The target is an ester cyclase from the PVC group.

Target sequence: MSEANKALVRRYYAEAMGDLSGIGQLVTNTFVDHHMPPDLPPGPEGVRRFFKDVLGGIFSGLKIEIEFMLAEGDKVDCHFVVTVKHIGDFGDIKARGNVIHLPAISTFRIENGKLAEAWEIYDKDSLLQQMRA

Starting nanobody, the binder (both chains are numbered sequentially): QVQLQESGGGLVQPGGSLRLSCAASGDTSLIIIYGWYRQSPGKQRELVATITNGRPRNHVYSVKGRFTISRENAKNAWYLQMNSLKPEDTGVYYCHAADLFGRSSWGQGTQVTVSS

Every structure and binding effect described here is a computational prediction, not a measurement.

## Trial 1

Problem: The starting design is the baseline. In its CDR3 loop, Ala98 rests against target Pro38, and Phe101 against target Phe90, Tyr122, Lys124, Leu127 and Leu128. Are the replacements Ala98Pro and Phe101Tyr together favourable for binding?

Solution: They are predicted to be strongly unfavourable, and no reliable binding arrangement emerges. Proline restricts the backbone and tyrosine adds a polar hydroxyl; either could be responsible.

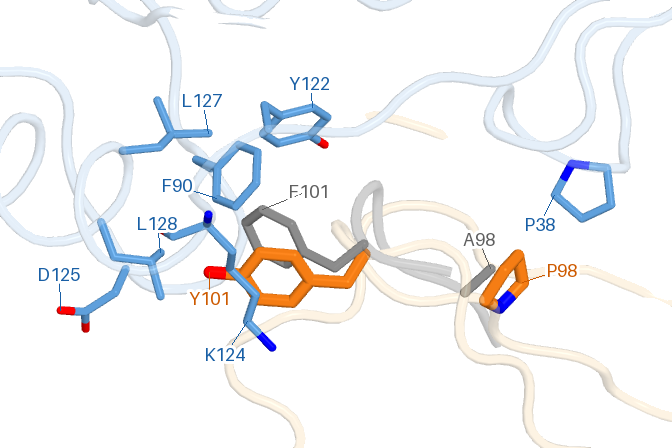
Ala98Pro and Phe101Tyr are overlaid on the baseline pose near target Pro38, Phe90 and Tyr122, with old side chains gray, new ones orange and target residues blue. Here and below, any dashes link polar atoms that lie close in one sampled model; the text follows the consensus of the predictions, so the two can differ.

## Trial 2

Problem: Ala98Gly alone removes the methyl group touching target Pro38. Which way does binding move?

Solution: Downward, in the prediction. Gly98 makes no lasting contact, and binder Thr50 loses its hydrogen bond to target Asp39. The methyl probably supplies packing and steadies the loop.

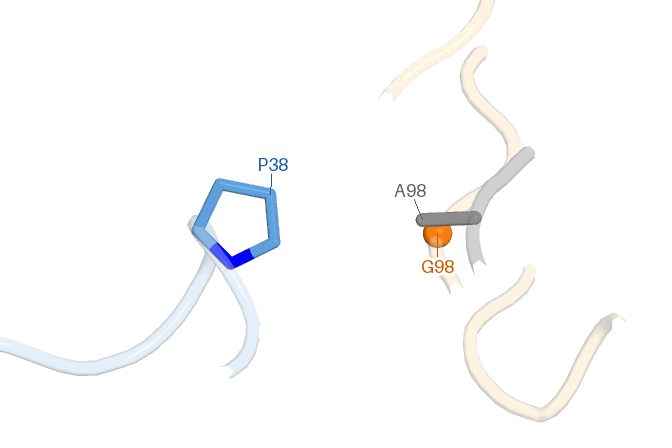
Ala98Gly is shown beside target Pro38.

## Trial 3

Problem: Phe101Arg replaces the ring lying among target Phe90, Tyr122, Lys124 and the leucines. Does it hurt binding?

Solution: Yes, predicted binding suffers badly, with no dependable pose. A positive charge likely suits neither this greasy patch nor the target's Lys124.

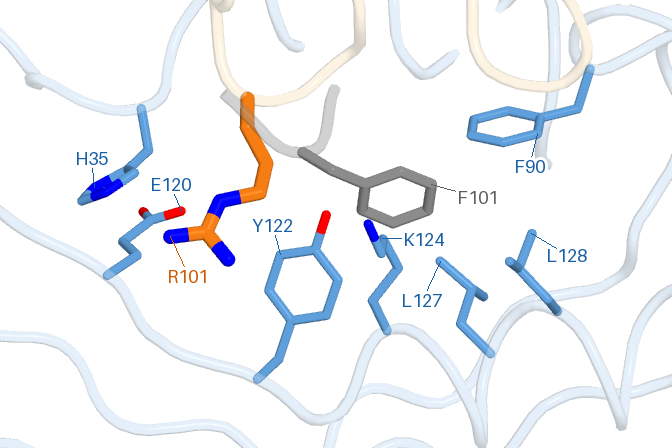
Phe101Arg is shown with target Phe90, Tyr122 and Lys124.

## Trial 4

Problem: Phe101Trp offers the same target patch a larger ring system. Is that favourable?

Solution: It is computed to be unfavourable. Trp101 keeps most contacts and hydrogen-bonds to target Tyr122, but loses target Leu127. The new bond apparently cannot offset a poorer fit.

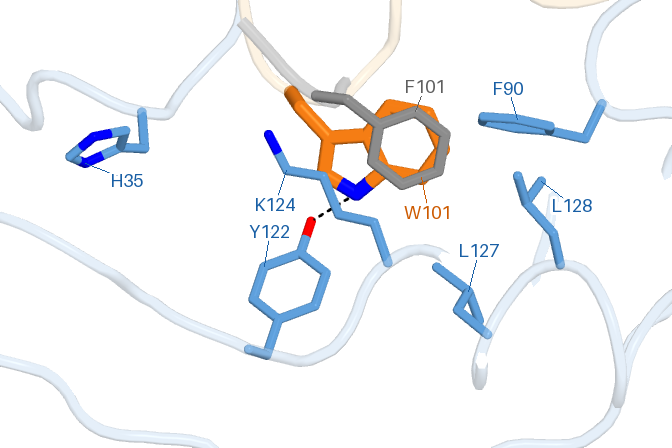
Phe101Trp is shown with target Tyr122, Leu127 and Leu128.

## Trial 5

Problem: Phe101Ile presents a branched aliphatic side chain to the target's rings and leucines. In which direction does binding change?

Solution: Predicted binding falls steeply, and the binder finds no convincing placement. Hydrophobicity alone seems insufficient without the ring's reach and flat shape.

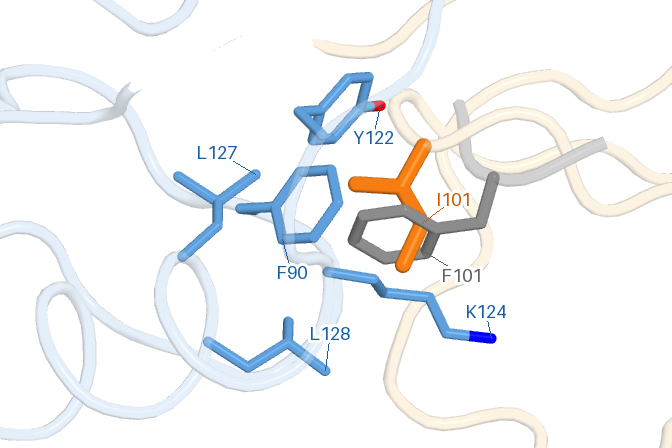
Phe101Ile is shown with target Phe90, Tyr122 and Leu127.

## Trial 6

Problem: In CDR2, Arg55 and Arg57 form salt bridges with target Asp53, while Arg57 also presses against the like-charged target Arg49. Do Arg55Met and Arg57His together hurt binding?

Solution: Yes, modelled binding weakens. Met55 has no stable contact, and His57 only grazes target Arg49. Losing the salt bridges plausibly outweighs any relief from repulsion, though the replacements cannot be judged separately.

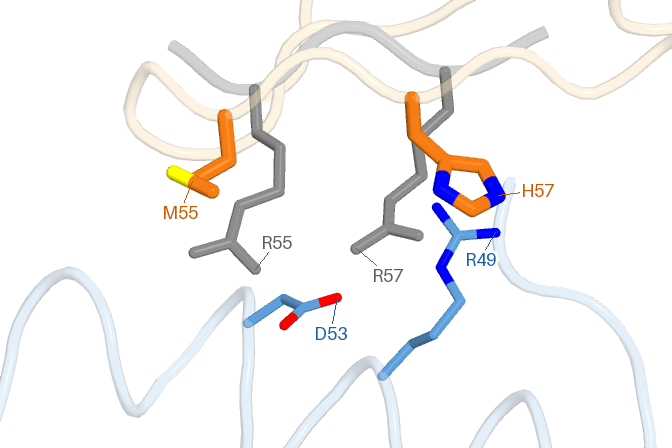
Arg55Met and Arg57His are shown with target Arg49 and Asp53.

## Trial 7

Problem: Phe101Tyr, now alone, adds a hydroxyl to the ring contacting target Phe90, Tyr122 and their neighbours. Favourable or unfavourable?

Solution: Very unfavourable, by prediction, with no trustworthy pose. The hydroxyl may be crowded or buried without a partner. This replacement could by itself account for the first trial's outcome.

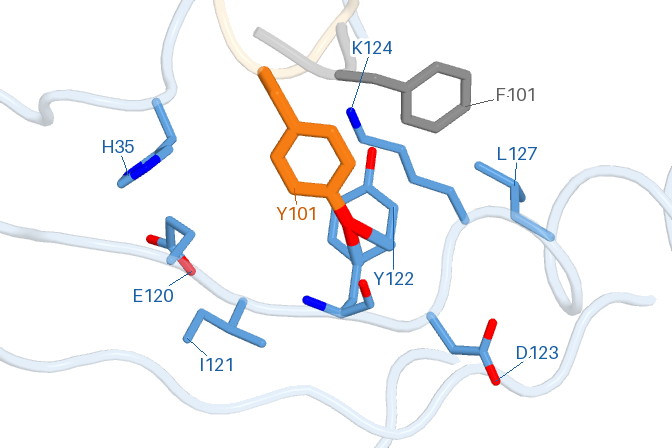
Phe101Tyr is shown with target Tyr122, Lys124 and Leu127.

## Trial 8

Problem: Ile33 in CDR1 leans on target Pro37, and Phe101 occupies the patch around target Tyr122. Where do Ile33Arg and Phe101Leu together take binding?

Solution: Far downward, as computed, leaving the binder's placement uncertain. One nonpolar contact becomes charged and another loses its ring, so the cost could come from either or both.

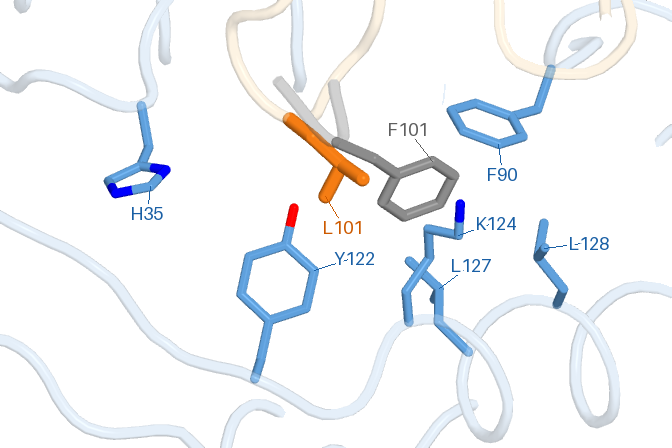
Phe101Leu is shown with target Phe90, Tyr122 and Leu128.

## Trial 9

Problem: Ser29 in CDR1 touches target Asp92, and their backbones share a hydrogen bond. Does Ser29Ala hurt binding?

Solution: Yes, binding is expected to weaken. Ala29 keeps both interactions, although binder Arg57 stops packing against target Arg49. The local contacts do not explain the decline.

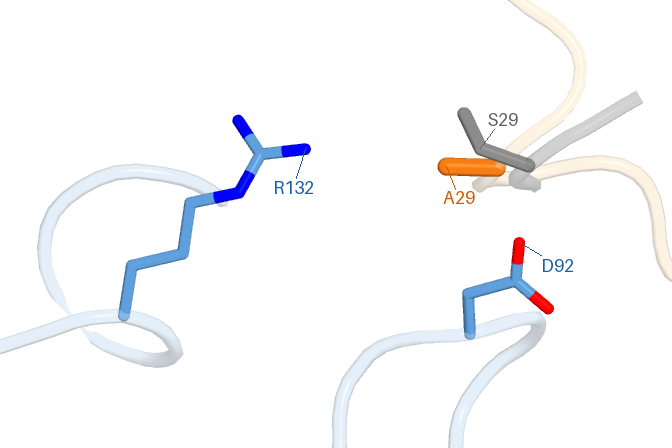
Ser29Ala is shown with target Asp92 and Arg132.

## Trial 10

Problem: Asn53 in CDR2 hydrogen-bonds to the backbone of target Asp53 and Val54 and touches target Ile58. Is Asn53Thr favourable?

Solution: The prediction is unfavourable. Thr53 contacts target Gly57 and Ile58 but loses the hydrogen bonds, probably for lack of reach. Binder Thr50 and Thr52 also lose their bonds to target Asp39.

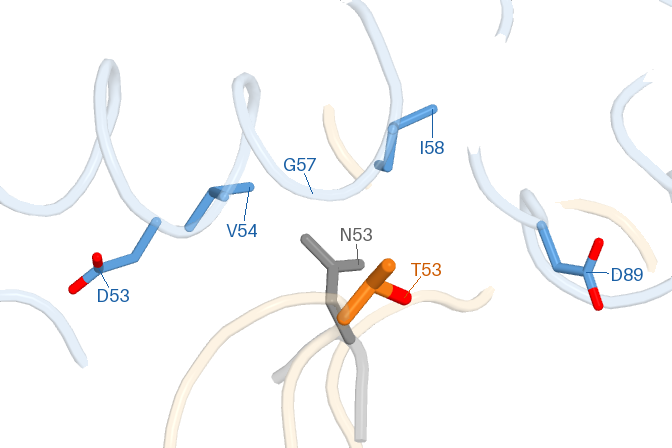
Asn53Thr is shown with target Asp53, Val54, Gly57 and Ile58.

## Trial 11

Problem: Ile32 in CDR1 sits against target Phe90. Which way does Ile32Glu shift binding?

Solution: Sharply downward in the model, which yields no credible pose. Burying a carboxylate against a nonpolar ring is likely costly.

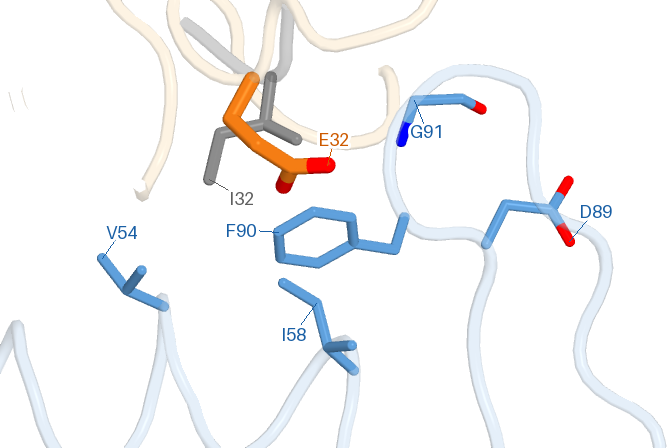
Ile32Glu is overlaid on the baseline pose near target Val54, Ile58 and Phe90.

## Trial 12

Problem: Pro56 in CDR2 has no consistent contact with the target. Does Pro56Ser hurt binding?

Solution: No, it is predicted to help, and it enters the baseline. Ser56 touches and hydrogen-bonds to target Asp53, and the binder shifts. Its Ile32 gains target Pro37 and Val54, and its Tyr37 bonds to target Asp39, while its Ser29 and Thr50 lose hydrogen bonds. A freer backbone and a donor for the aspartate may both contribute.

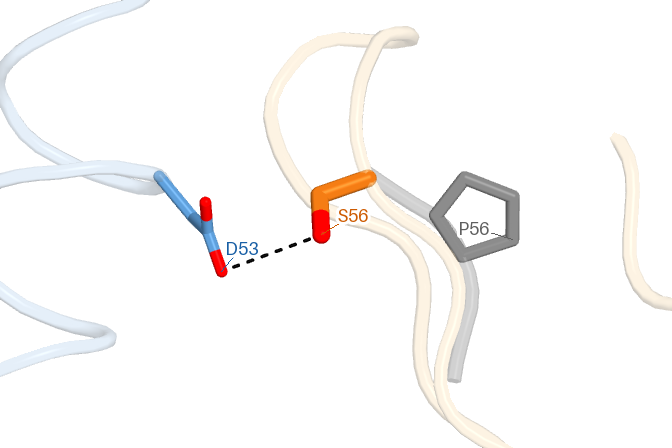
Pro56Ser is shown beside target Asp53, with the starting binder overlaid on the variant's pose.

## Trial 13

Problem: In this baseline, Ser29 only brushes target Asp92 and Arg132. Is Ser29Gly favourable?

Solution: It is modelled as unfavourable. Gly29 skims target Phe90, Gly91 and Asp92, and binder Ser56 loses its bond to target Asp53. Since alanine also fared worse, serine may help shape the loop, though its faint contacts settle little.

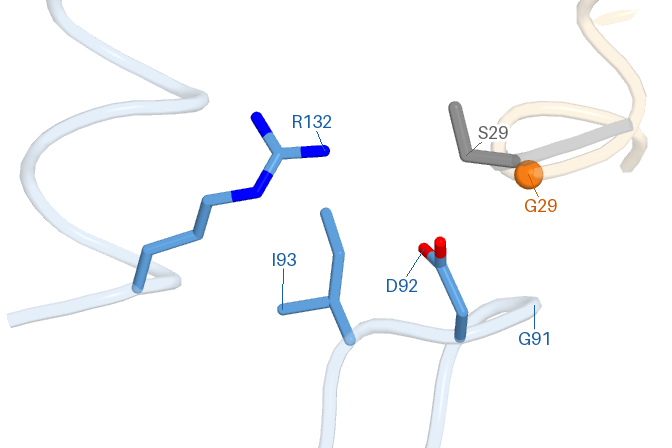
Ser29Gly is shown with target Gly91, Asp92 and Arg132.

## Trial 14

Problem: Phe101 now contacts target Tyr122, Lys124, Leu127 and Leu128. In which direction does Phe101Leu alone move binding?

Solution: Predicted binding goes down. Leu101 keeps target Lys124 and Leu128 and adds a backbone hydrogen bond to the lysine, but loses Tyr122 and Leu127. Binder Leu100 picks up target Leu127 and Met131. Even so, phenylalanine seems to fill this patch better than any alternative tried.

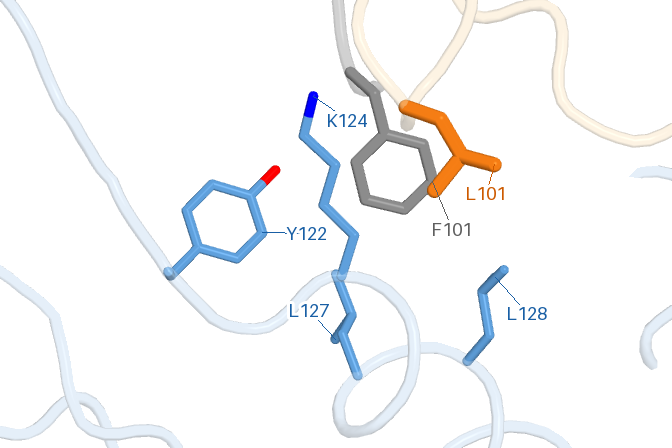
Phe101Leu is shown with target Tyr122, Lys124, Leu127 and Leu128.

## Trial 15

Problem: Thr52 in CDR2 lies against target Asp53 and Val54. Does Thr52Val, which exchanges a hydroxyl for a methyl, hurt binding?

Solution: Yes, the computed loss is large. Val52 retains only target Val54, while binder Ile32 and Thr50 also lose packing. The hydroxyl may suit the nearby aspartate or organise the loop, although the contacts hardly explain so great a drop.

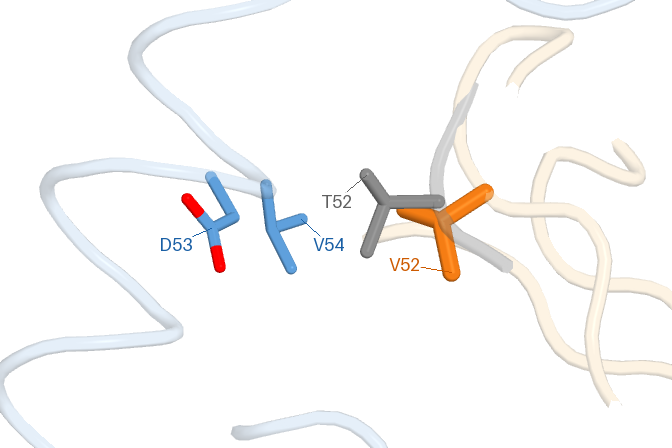
Thr52Val is shown with target Asp53 and Val54.

## Trial 16

Problem: Asn58 in CDR2 rests on target Arg49. Is the much bulkier Asn58Trp favourable?

Solution: Favourable, according to the prediction, so it joins Pro56Ser in the baseline. Trp58 spreads across target Pro41, Glu45 and Arg49 and hydrogen-bonds to Glu45. Binder Leu47 gains target Asp39 and Leu40, although binder Leu30 and Ile32 shed some packing. The indole likely suits this site by offering a broad face to proline and arginine and an NH to glutamate.

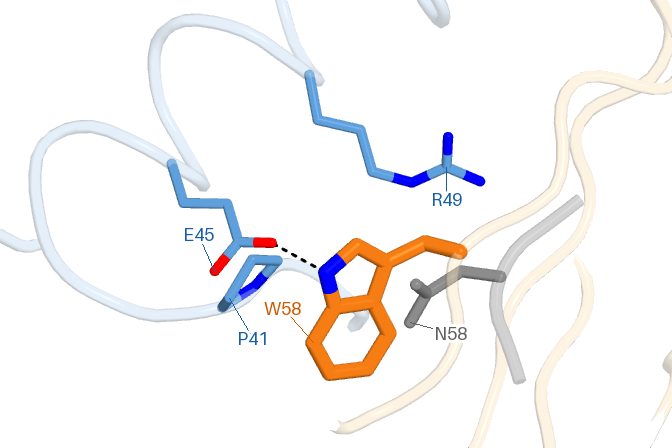
Asn58Trp is shown with target Pro41, Glu45 and Arg49.

## Trial 17

Problem: Ile32 still lies against target Phe90. Which way does binding go with the smaller, more polar Ile32Thr?

Solution: A long way down, as modelled. Thr32 still touches target Phe90, but binder Phe101 loses that ring and binder Leu100 loses target Phe50. Taken with the glutamate result, this suggests that isoleucine supports a wider hydrophobic cluster.

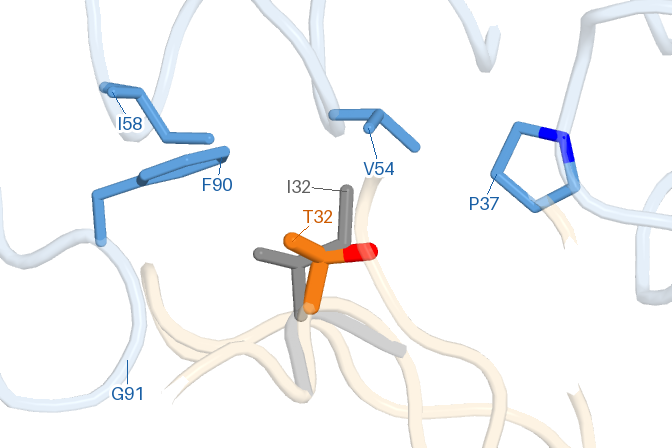
Ile32Thr is shown with target Val54, Ile58 and Phe90.

## Trial 18

Problem: Arg57 now makes only glancing contact with target Arg49, and Arg103 in CDR3 has no steady partner. Do Arg57Thr and Arg103Gln together hurt binding?

Solution: No, predicted binding improves, and both are kept. Thr57 still grazes target Arg49, Gln103 remains unengaged, and binder Thr52 loses target Asp53. These contacts do not explain the gain. Less positive charge may ease repulsion, especially as Arg57 had already lost its salt bridge, but neither replacement can take sole credit.

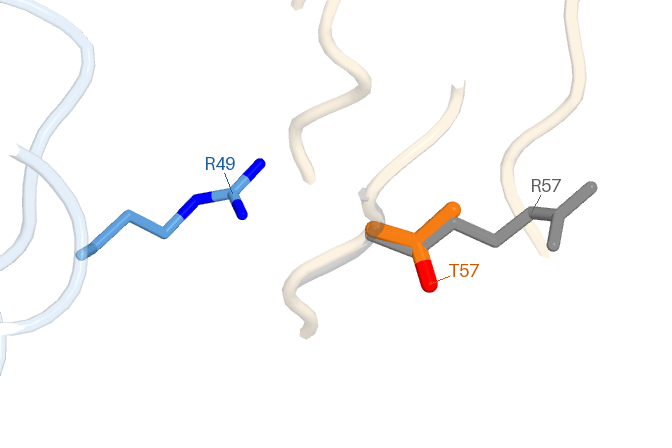
Arg57Thr is shown beside target Arg49.

## What the target wants

The best design carries Pro56Ser, Arg57Thr, Asn58Trp and Arg103Gln. Its predicted binding is far better than the starting design's, and its interface is modelled with confidence.

Final sequence: QVQLQESGGGLVQPGGSLRLSCAASGDTSLIIIYGWYRQSPGKQRELVATITNGRSTWHVYSVKGRFTISRENAKNAWYLQMNSLKPEDTGVYYCHAADLFGQSSWGQGTQVTVSS

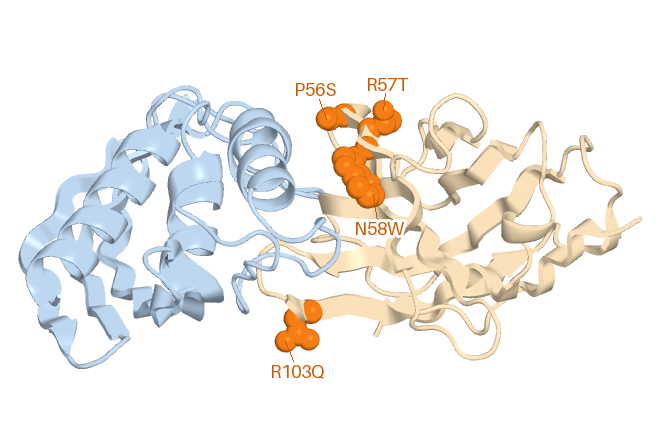
The final complex shows the target in pale blue, the binder in pale orange and the side chains that differ from the start as orange spheres.

The predictions favour a hydrophobic cluster around target Phe90, built from binder Leu30, Ile32, Leu100 and Phe101. Position 101 prefers phenylalanine, whose ring also reaches target Tyr122, Lys124, Leu127 and Leu128. Position 32 prefers nonpolar isoleucine over threonine or glutamate.

Along the target's charged helix, they favour a small hydrogen-bonding residue at binder position 56, facing target Arg49 and Asp53, and tryptophan at 58, covering target Pro41, Glu45 and Arg49. Binder Ile33, Leu47, Thr50 and His96 surround target Asp39, though none was replaced on its own. Ser29, Thr52, Asn53 and Ala98 in the binder each outperform the alternatives tried.

The predictions discourage charge or added polarity in the hydrophobic cluster, reshaping the ring at 101, and removing the hydroxyls at 29 and 52. Arginines appear worth keeping while they form salt bridges, and may be dispensable when they do not.